Antibody Fv variants against a STAS/SEC14 domain protein

The target is a STAS/SEC14 domain-containing protein from Sphingomonadaceae, and the sequence used here may be one domain of it.

Target sequence: MDACFDIAPDPPRRLMRVCLSGFFESEDVRAFAAQYRERLQDLGGAGHLTLVDIRTMKIQAQEIVAAFSGFMAAPDVRSRKLAFVCASTLARLQAQRLTDREEVRFFDDAASAEAWLTA

Starting antibody Fv: VH: QVQLVQSGAEVKKPGSSVKVSCKASGYTFTSYFISWVRQAPGQGLEYLGIIDLEGDVVNYNEKFKGRVTITADKSTSTAYMELSSLRSEDTAVYYCARDEVNEENESFSMDVWGQGTMVTVSS VL: DVVMTQSPLSLPVTLGQPASISCRSSQSVQNSDGNNLLYWFQQRPGQSPRRLIYEASNRSSGVPDRFSGSGSGTDFTLKISRVEAEDVGVYYCMQSAHAQVTFGQGTKLEIK

The site comprises the target loop M57 to I59, the strand residue C86, the loop residues A87, S88 and D108, and a helical face made of T89, L90, R92, L93, Q96 and R97. It mixes hydrophobic side chains with the positive charges of K58, R92 and R97.

Binder residues carry H: for the heavy chain or L: for the light chain, and target residues have no prefix. Numbering runs sequentially along each chain and follows no antibody scheme. All structures and binding outcomes here are computed, and none is measured. Each variant is built on and compared with the template, meaning the best design so far.

Variant 1. H:G55A adds a methyl group in CDR-H2, where the glycine only grazes R97. The variant will presumably bind on par with the template. The alanine rests against R97, but so small a contact with a flexible side chain may be worth little. The starting design remains the template.

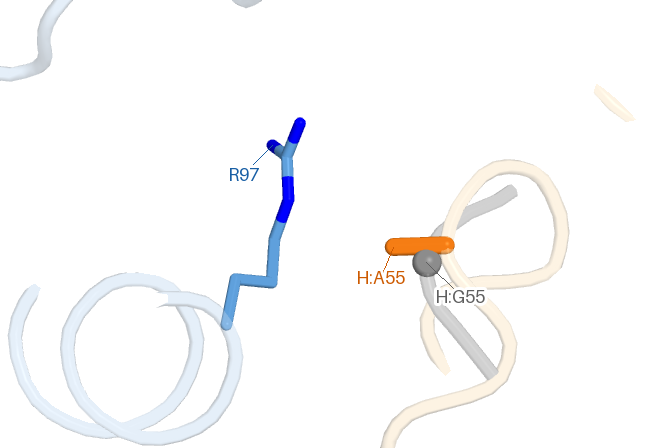
Close-up of H:G55A and target R97, with the old side chain in gray, the new one in orange and target residues in blue. Dashes in these pictures mark polar contacts in a single prediction; some don't hold up in repeat predictions, and the text doesn't count them.

Variant 2. H:E103M replaces a CDR-H3 glutamate that lies against I59. In the model, this variant engages the target more strongly than the template does. Methionine keeps the I59 contact, and a nonpolar chain probably suits an isoleucine better than a carboxylate that prefers water. Elsewhere, H:E106 gains a salt bridge with K58, H:N59 meets T89 and L:A99 meets R92, so part of the benefit may be indirect. This variant becomes the template.

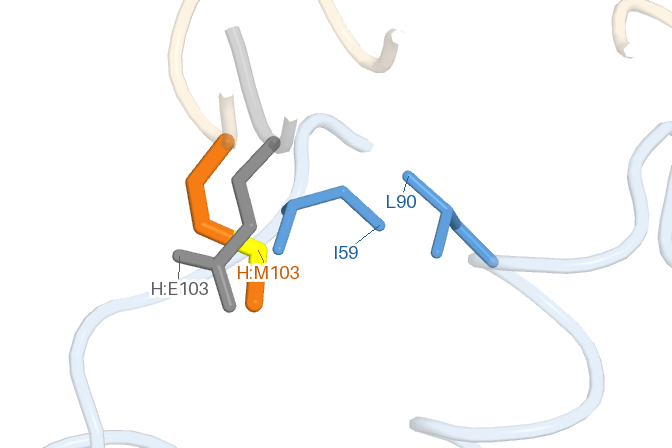
H:E103M with target I59 and L90.

Variant 3. H:E106Q neutralizes a CDR-H3 glutamate that pairs with K58 and leans on I59. The complex is predicted to hold together less tightly than the template's. Glutamine still touches K58, but the salt bridge and the I59 packing are gone. The two side chains are nearly the same size, which points to the charge as the useful feature. H:E106 stays.

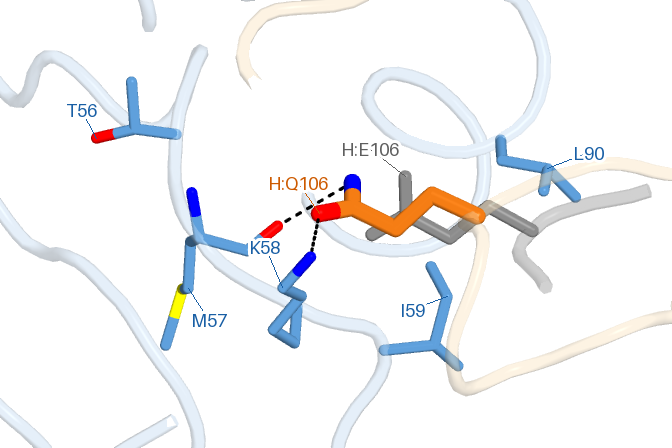
H:E106Q with target T56, M57, K58, I59 and L90.

Variant 4. L:A97V enlarges a CDR-L3 alanine that brushes A87 and S88. The takeaway is that predicted binding deteriorates sharply. The model finds no reliable placement for the binder, so there are no new contacts to read. One possibility is that a branched side chain does not fit the loop's bound shape. The edit is dropped.

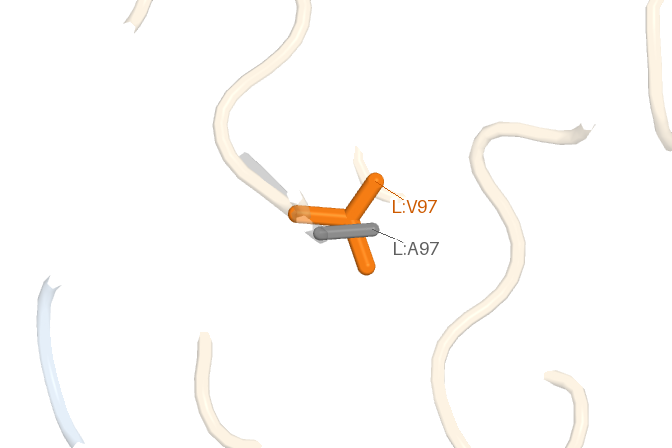
L:A97V, with no target residue close enough to be drawn.

Variant 5. H:D52G removes a CDR-H2 side chain that forms a salt bridge with R97. The variant probably binds much worse, and its computed bound position is too uncertain to describe. Glycine gives up the negative charge and also loosens the backbone. Either could be costly, and this edit cannot separate them. The template keeps H:D52.

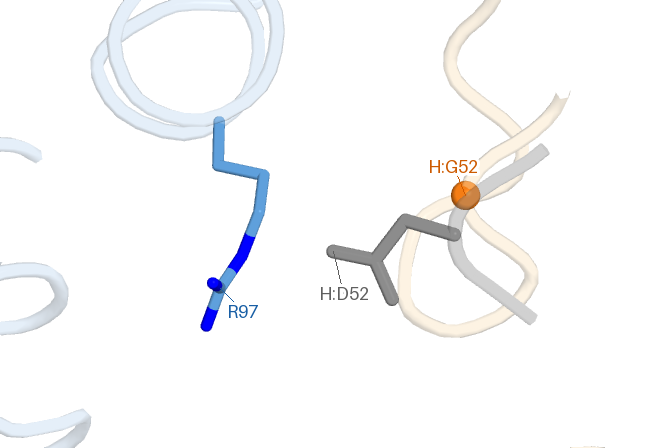
H:D52G with target R97.

Variant 6. H:E104I puts a branched hydrophobic residue in place of a CDR-H3 glutamate that is in marginal contact with K58. The variant is expected to show weaker binding than the template. Isoleucine is just as marginal to K58, so the contacts do not explain the loss. Longer-range attraction to the lysine or a preferred loop shape might favor glutamate. The edit is not kept.

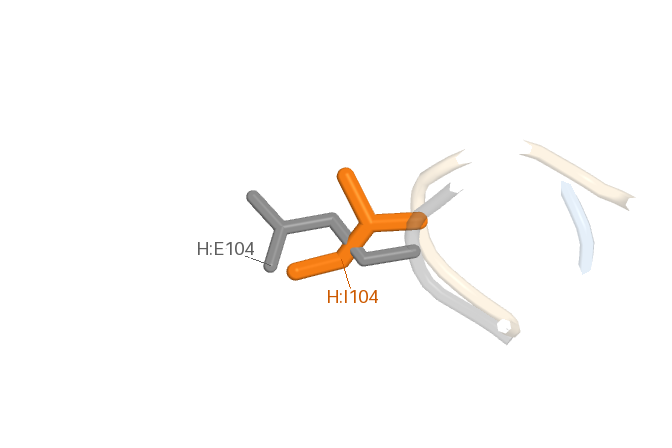
H:E104I, with no target residue near enough to appear.

Variant 7. H:F108N exchanges a CDR-H3 aromatic ring, seated on T89 and L90, for a small amide. As modelled, the variant engages the target less strongly than the template. Asparagine only skims L90. Although H:I50 picks up L93, H:N59 leaves T89 and L:A99 loses its backbone hydrogen bond with A87. The ring likely covers this end of the helix in a way that a short polar group cannot. The template is unchanged.

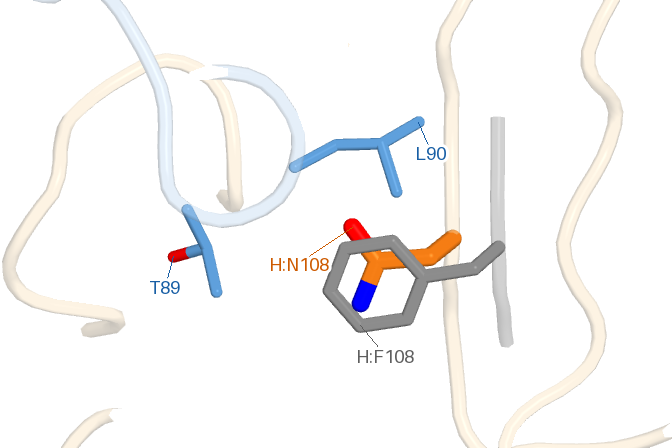
H:F108N with target T89 and L90.

Variant 8. H:F108S replaces the same ring over T89 and L90 with serine. The computed complex is less tightly bound than the template's. Serine retains contact with L90 but not T89, and a new contact between H:N59 and R92 does not make up the difference. Both small polar replacements lose the ring's contact with T89, suggesting that this position needs a broad nonpolar surface. H:F108 stays.

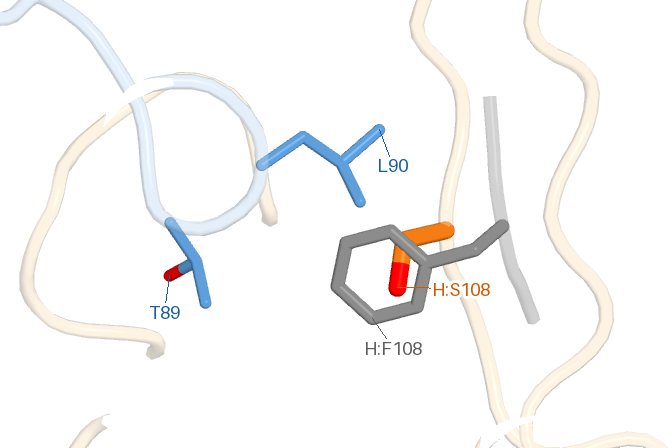
H:F108S with target T89 and L90.

Variant 9. H:G55D introduces an acid at the CDR-H2 glycine on the fringe of R97. The upshot is that modelled binding deteriorates. Aspartate packs against R97 and forms a salt bridge with it, but H:M103 comes off I59 and the backbone-to-backbone hydrogen bond between L:H98 and T89 disappears. Since alanine is tolerated here, the trouble may be that the larger, charged group draws the binder out of register. The edit is set aside.

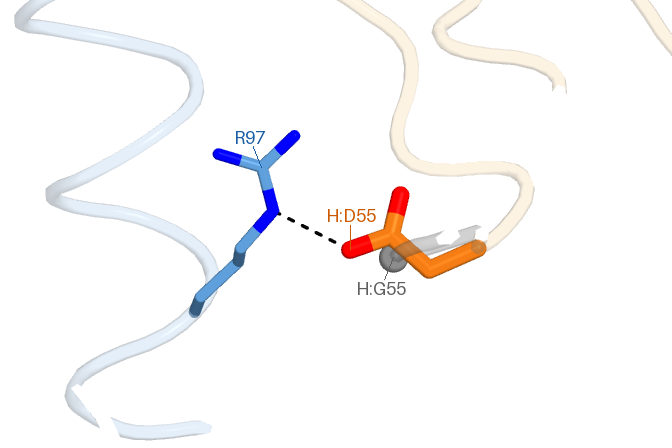
H:G55D with target R97.

Variant 10. L:A99T changes a CDR-L3 alanine that touches R92 and hydrogen bonds through its backbone to A87 and T89. The variant is predicted to bind the target far better. Threonine keeps the T89 bond, though not the one to A87, and nestles against A87, S88, R92 and D108. It also hydrogen bonds to D108, while L:S32 gains a hydrogen bond to K58. The hydroxyl plausibly satisfies the aspartate while the methyl fills adjacent space. The template is now H:E103M/L:A99T.

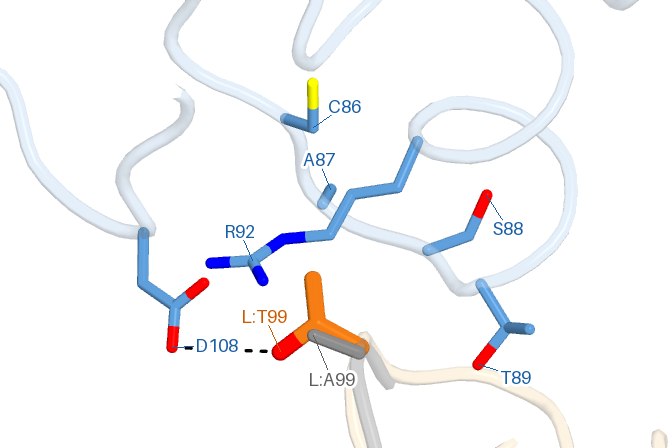
L:A99T with target C86, A87, S88, T89, R92 and D108.

Variant 11. L:A97I places isoleucine at the CDR-L3 alanine that lightly touches A87 and S88. Much weaker binding than the template's is expected. The added bulk yields only glancing contact with A87, S88 and T89, and L:T99 no longer packs against R92. Together with the valine result, this suggests that larger branched residues distort the loop here. L:A97 is retained.

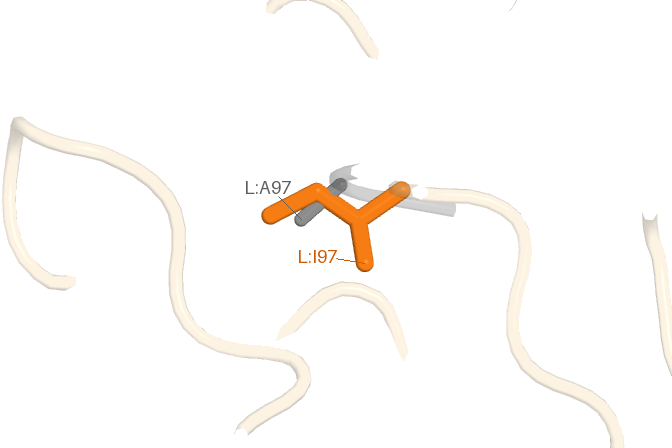
L:A97I, with no target residue within drawing distance.

Variant 12. H:M103Y substitutes an aromatic ring for the CDR-H3 methionine resting on I59. In the prediction, the variant engages the target about as strongly as the template. Tyrosine also rests on I59, so the position seems to need an uncharged side chain with ample nonpolar surface more than one exact shape. Methionine is carried forward.

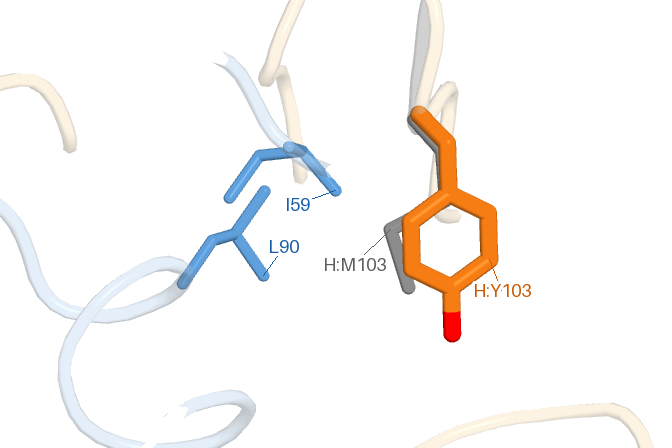
H:M103Y with target I59 and L90.

Variant 13. H:E54D shortens a CDR-H2 acid that, in the current template, just reaches R97. The modelled complex binds about as tightly as the template's. Aspartate forms a salt bridge with R97, but that arginine already has a partner in H:D52, and another may barely repay the cost of shedding water. The template keeps H:E54.

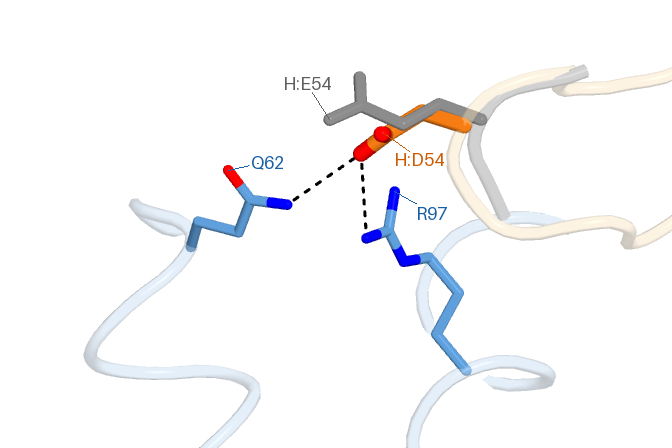
H:E54D with target Q62 and R97.

Variant 14. L:T99S removes the methyl from the CDR-L3 threonine that contacts A87, S88, R92 and D108 and hydrogen bonds to T89 and D108. The takeaway here is a decline in predicted binding. Serine preserves the hydrogen bonds and the R92 contact but loses the packing against A87, S88 and D108. A hydroxyl alone therefore appears unable to match threonine, whose methyl probably supplies the close fit. L:T99 stays.

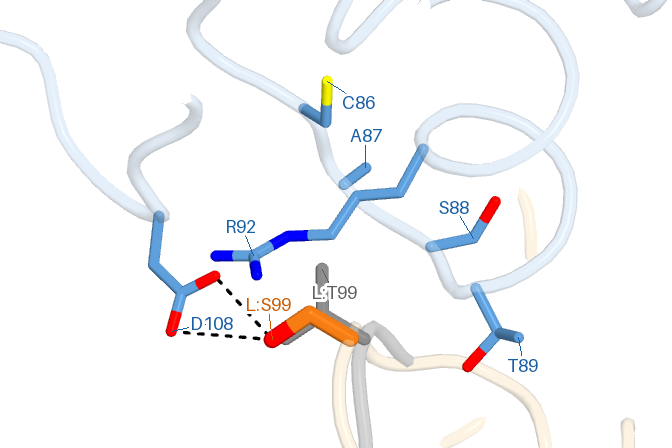
L:T99S with target C86, A87, S88, T89, R92 and D108.

Variant 15. L:N31D converts a CDR-L1 amide at the edge of K58 into an acid. By the model's estimate, the variant binds far worse. Despite the nearby positive charge, aspartate makes no lasting contact with the target, and L:T99 loses its packing against A87 and D108. The amide may help organize the light-chain loops, or the new charge may repel L:D33. The edit is dropped.

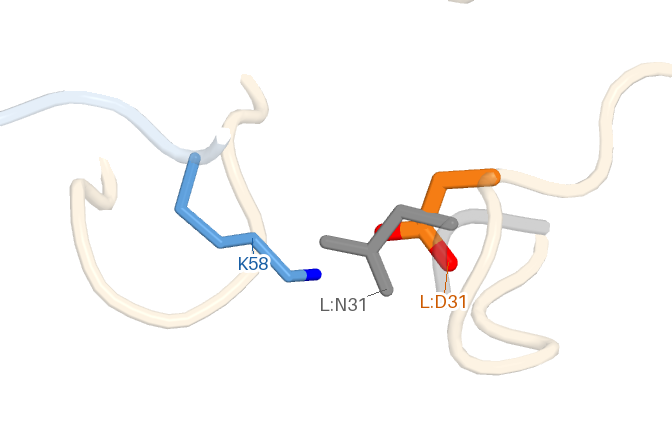
L:N31D with target K58.

Variant 16. H:E106I replaces the CDR-H3 glutamate that now bridges to K58, packs against I59 and hydrogen bonds to the I59 backbone. The variant is predicted to show much weaker binding than the template. No dependable bound arrangement emerges. Isoleucine can supply neither the charge nor the side-chain hydrogen bond, which fits the glutamine result in suggesting that the carboxylate matters. H:E106 is kept.

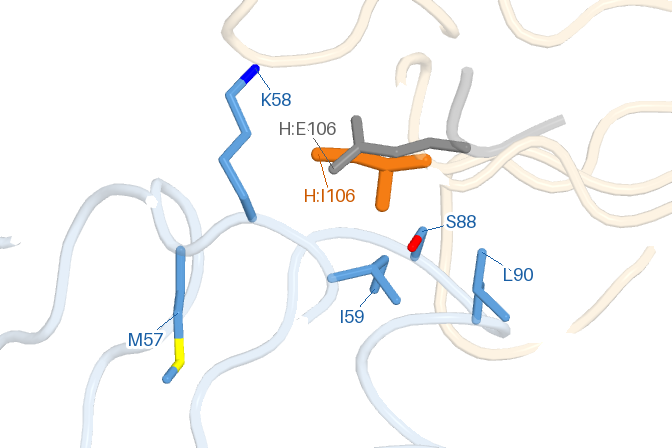
H:E106I with target M57, K58, I59, S88 and L90.

Variant 17. L:S32Y puts a large ring at the CDR-L1 serine that hydrogen bonds to K58. As computed, the variant engages the target far less strongly than the template. Tyrosine lies against T56 and no longer bonds to K58, and L:T99 loses its packing on A87. Its hydroxyl probably sits too far out to stand in for serine's, and its bulk may shift the light chain. The edit is not kept.

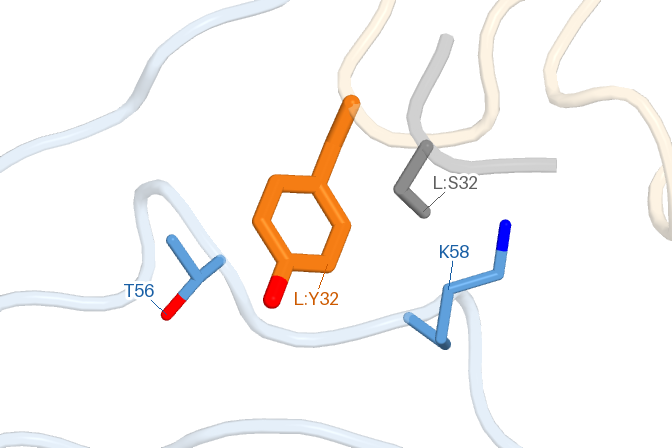
L:S32Y with target T56 and K58.

The best design overall is H:E103M/L:A99T. It is predicted to bind far better than the starting design, with moderate confidence in the modelled interface.

Final sequence: VH: QVQLVQSGAEVKKPGSSVKVSCKASGYTFTSYFISWVRQAPGQGLEYLGIIDLEGDVVNYNEKFKGRVTITADKSTSTAYMELSSLRSEDTAVYYCARDEVNMENESFSMDVWGQGTMVTVSS VL: DVVMTQSPLSLPVTLGQPASISCRSSQSVQNSDGNNLLYWFQQRPGQSPRRLIYEASNRSSGVPDRFSGSGSGTDFTLKISRVEAEDVGVYYCMQSAHTQVTFGQGTKLEIK

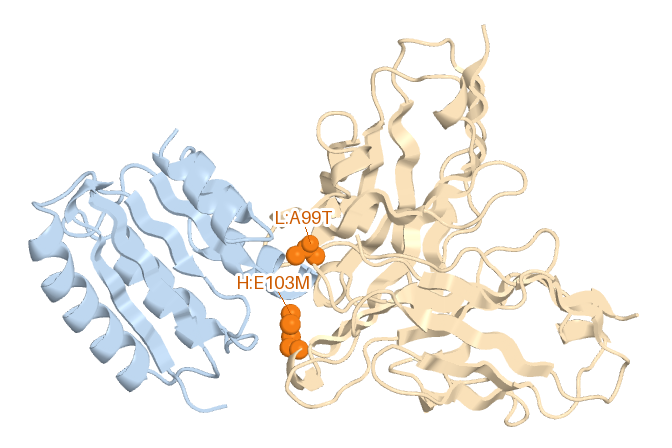
The whole final complex, with the target in pale blue, the binder in pale orange and the side chains that differ from the start as orange spheres.

Against this target, the predictions favor nonpolar cover for the hydrophobic parts of the site and well-placed acids for its positive charges. The variants support an aromatic ring at H:108 over T89 and L90, methionine or tyrosine at H:103 against I59, glutamate at H:106 for K58 and aspartate at H:52 for R97. In the light chain, they favor threonine at L:99, which combines close packing with a hydrogen bond to D108, and a small hydrogen-bonding serine at L:32 for K58.

The final model also sets H:F33, H:V57, H:N59 and H:V101 against the helix, pairs H:E62 with R92 and L:D33 with K58, and has backbone hydrogen bonds from H:V58 to Q96 and L:H98 to T89. No variant tests these positions.

The predictions argue against added bulk at L:A97 or L:S32, new acids at L:N31 or H:G55, small polar residues at H:F108, and loss of the acids at H:D52, H:E104 or H:E106. Extra salt bridges to R97 bring no predicted gain, and residues with little target contact can still be sensitive, so each edit is best judged by what happens across the whole interface.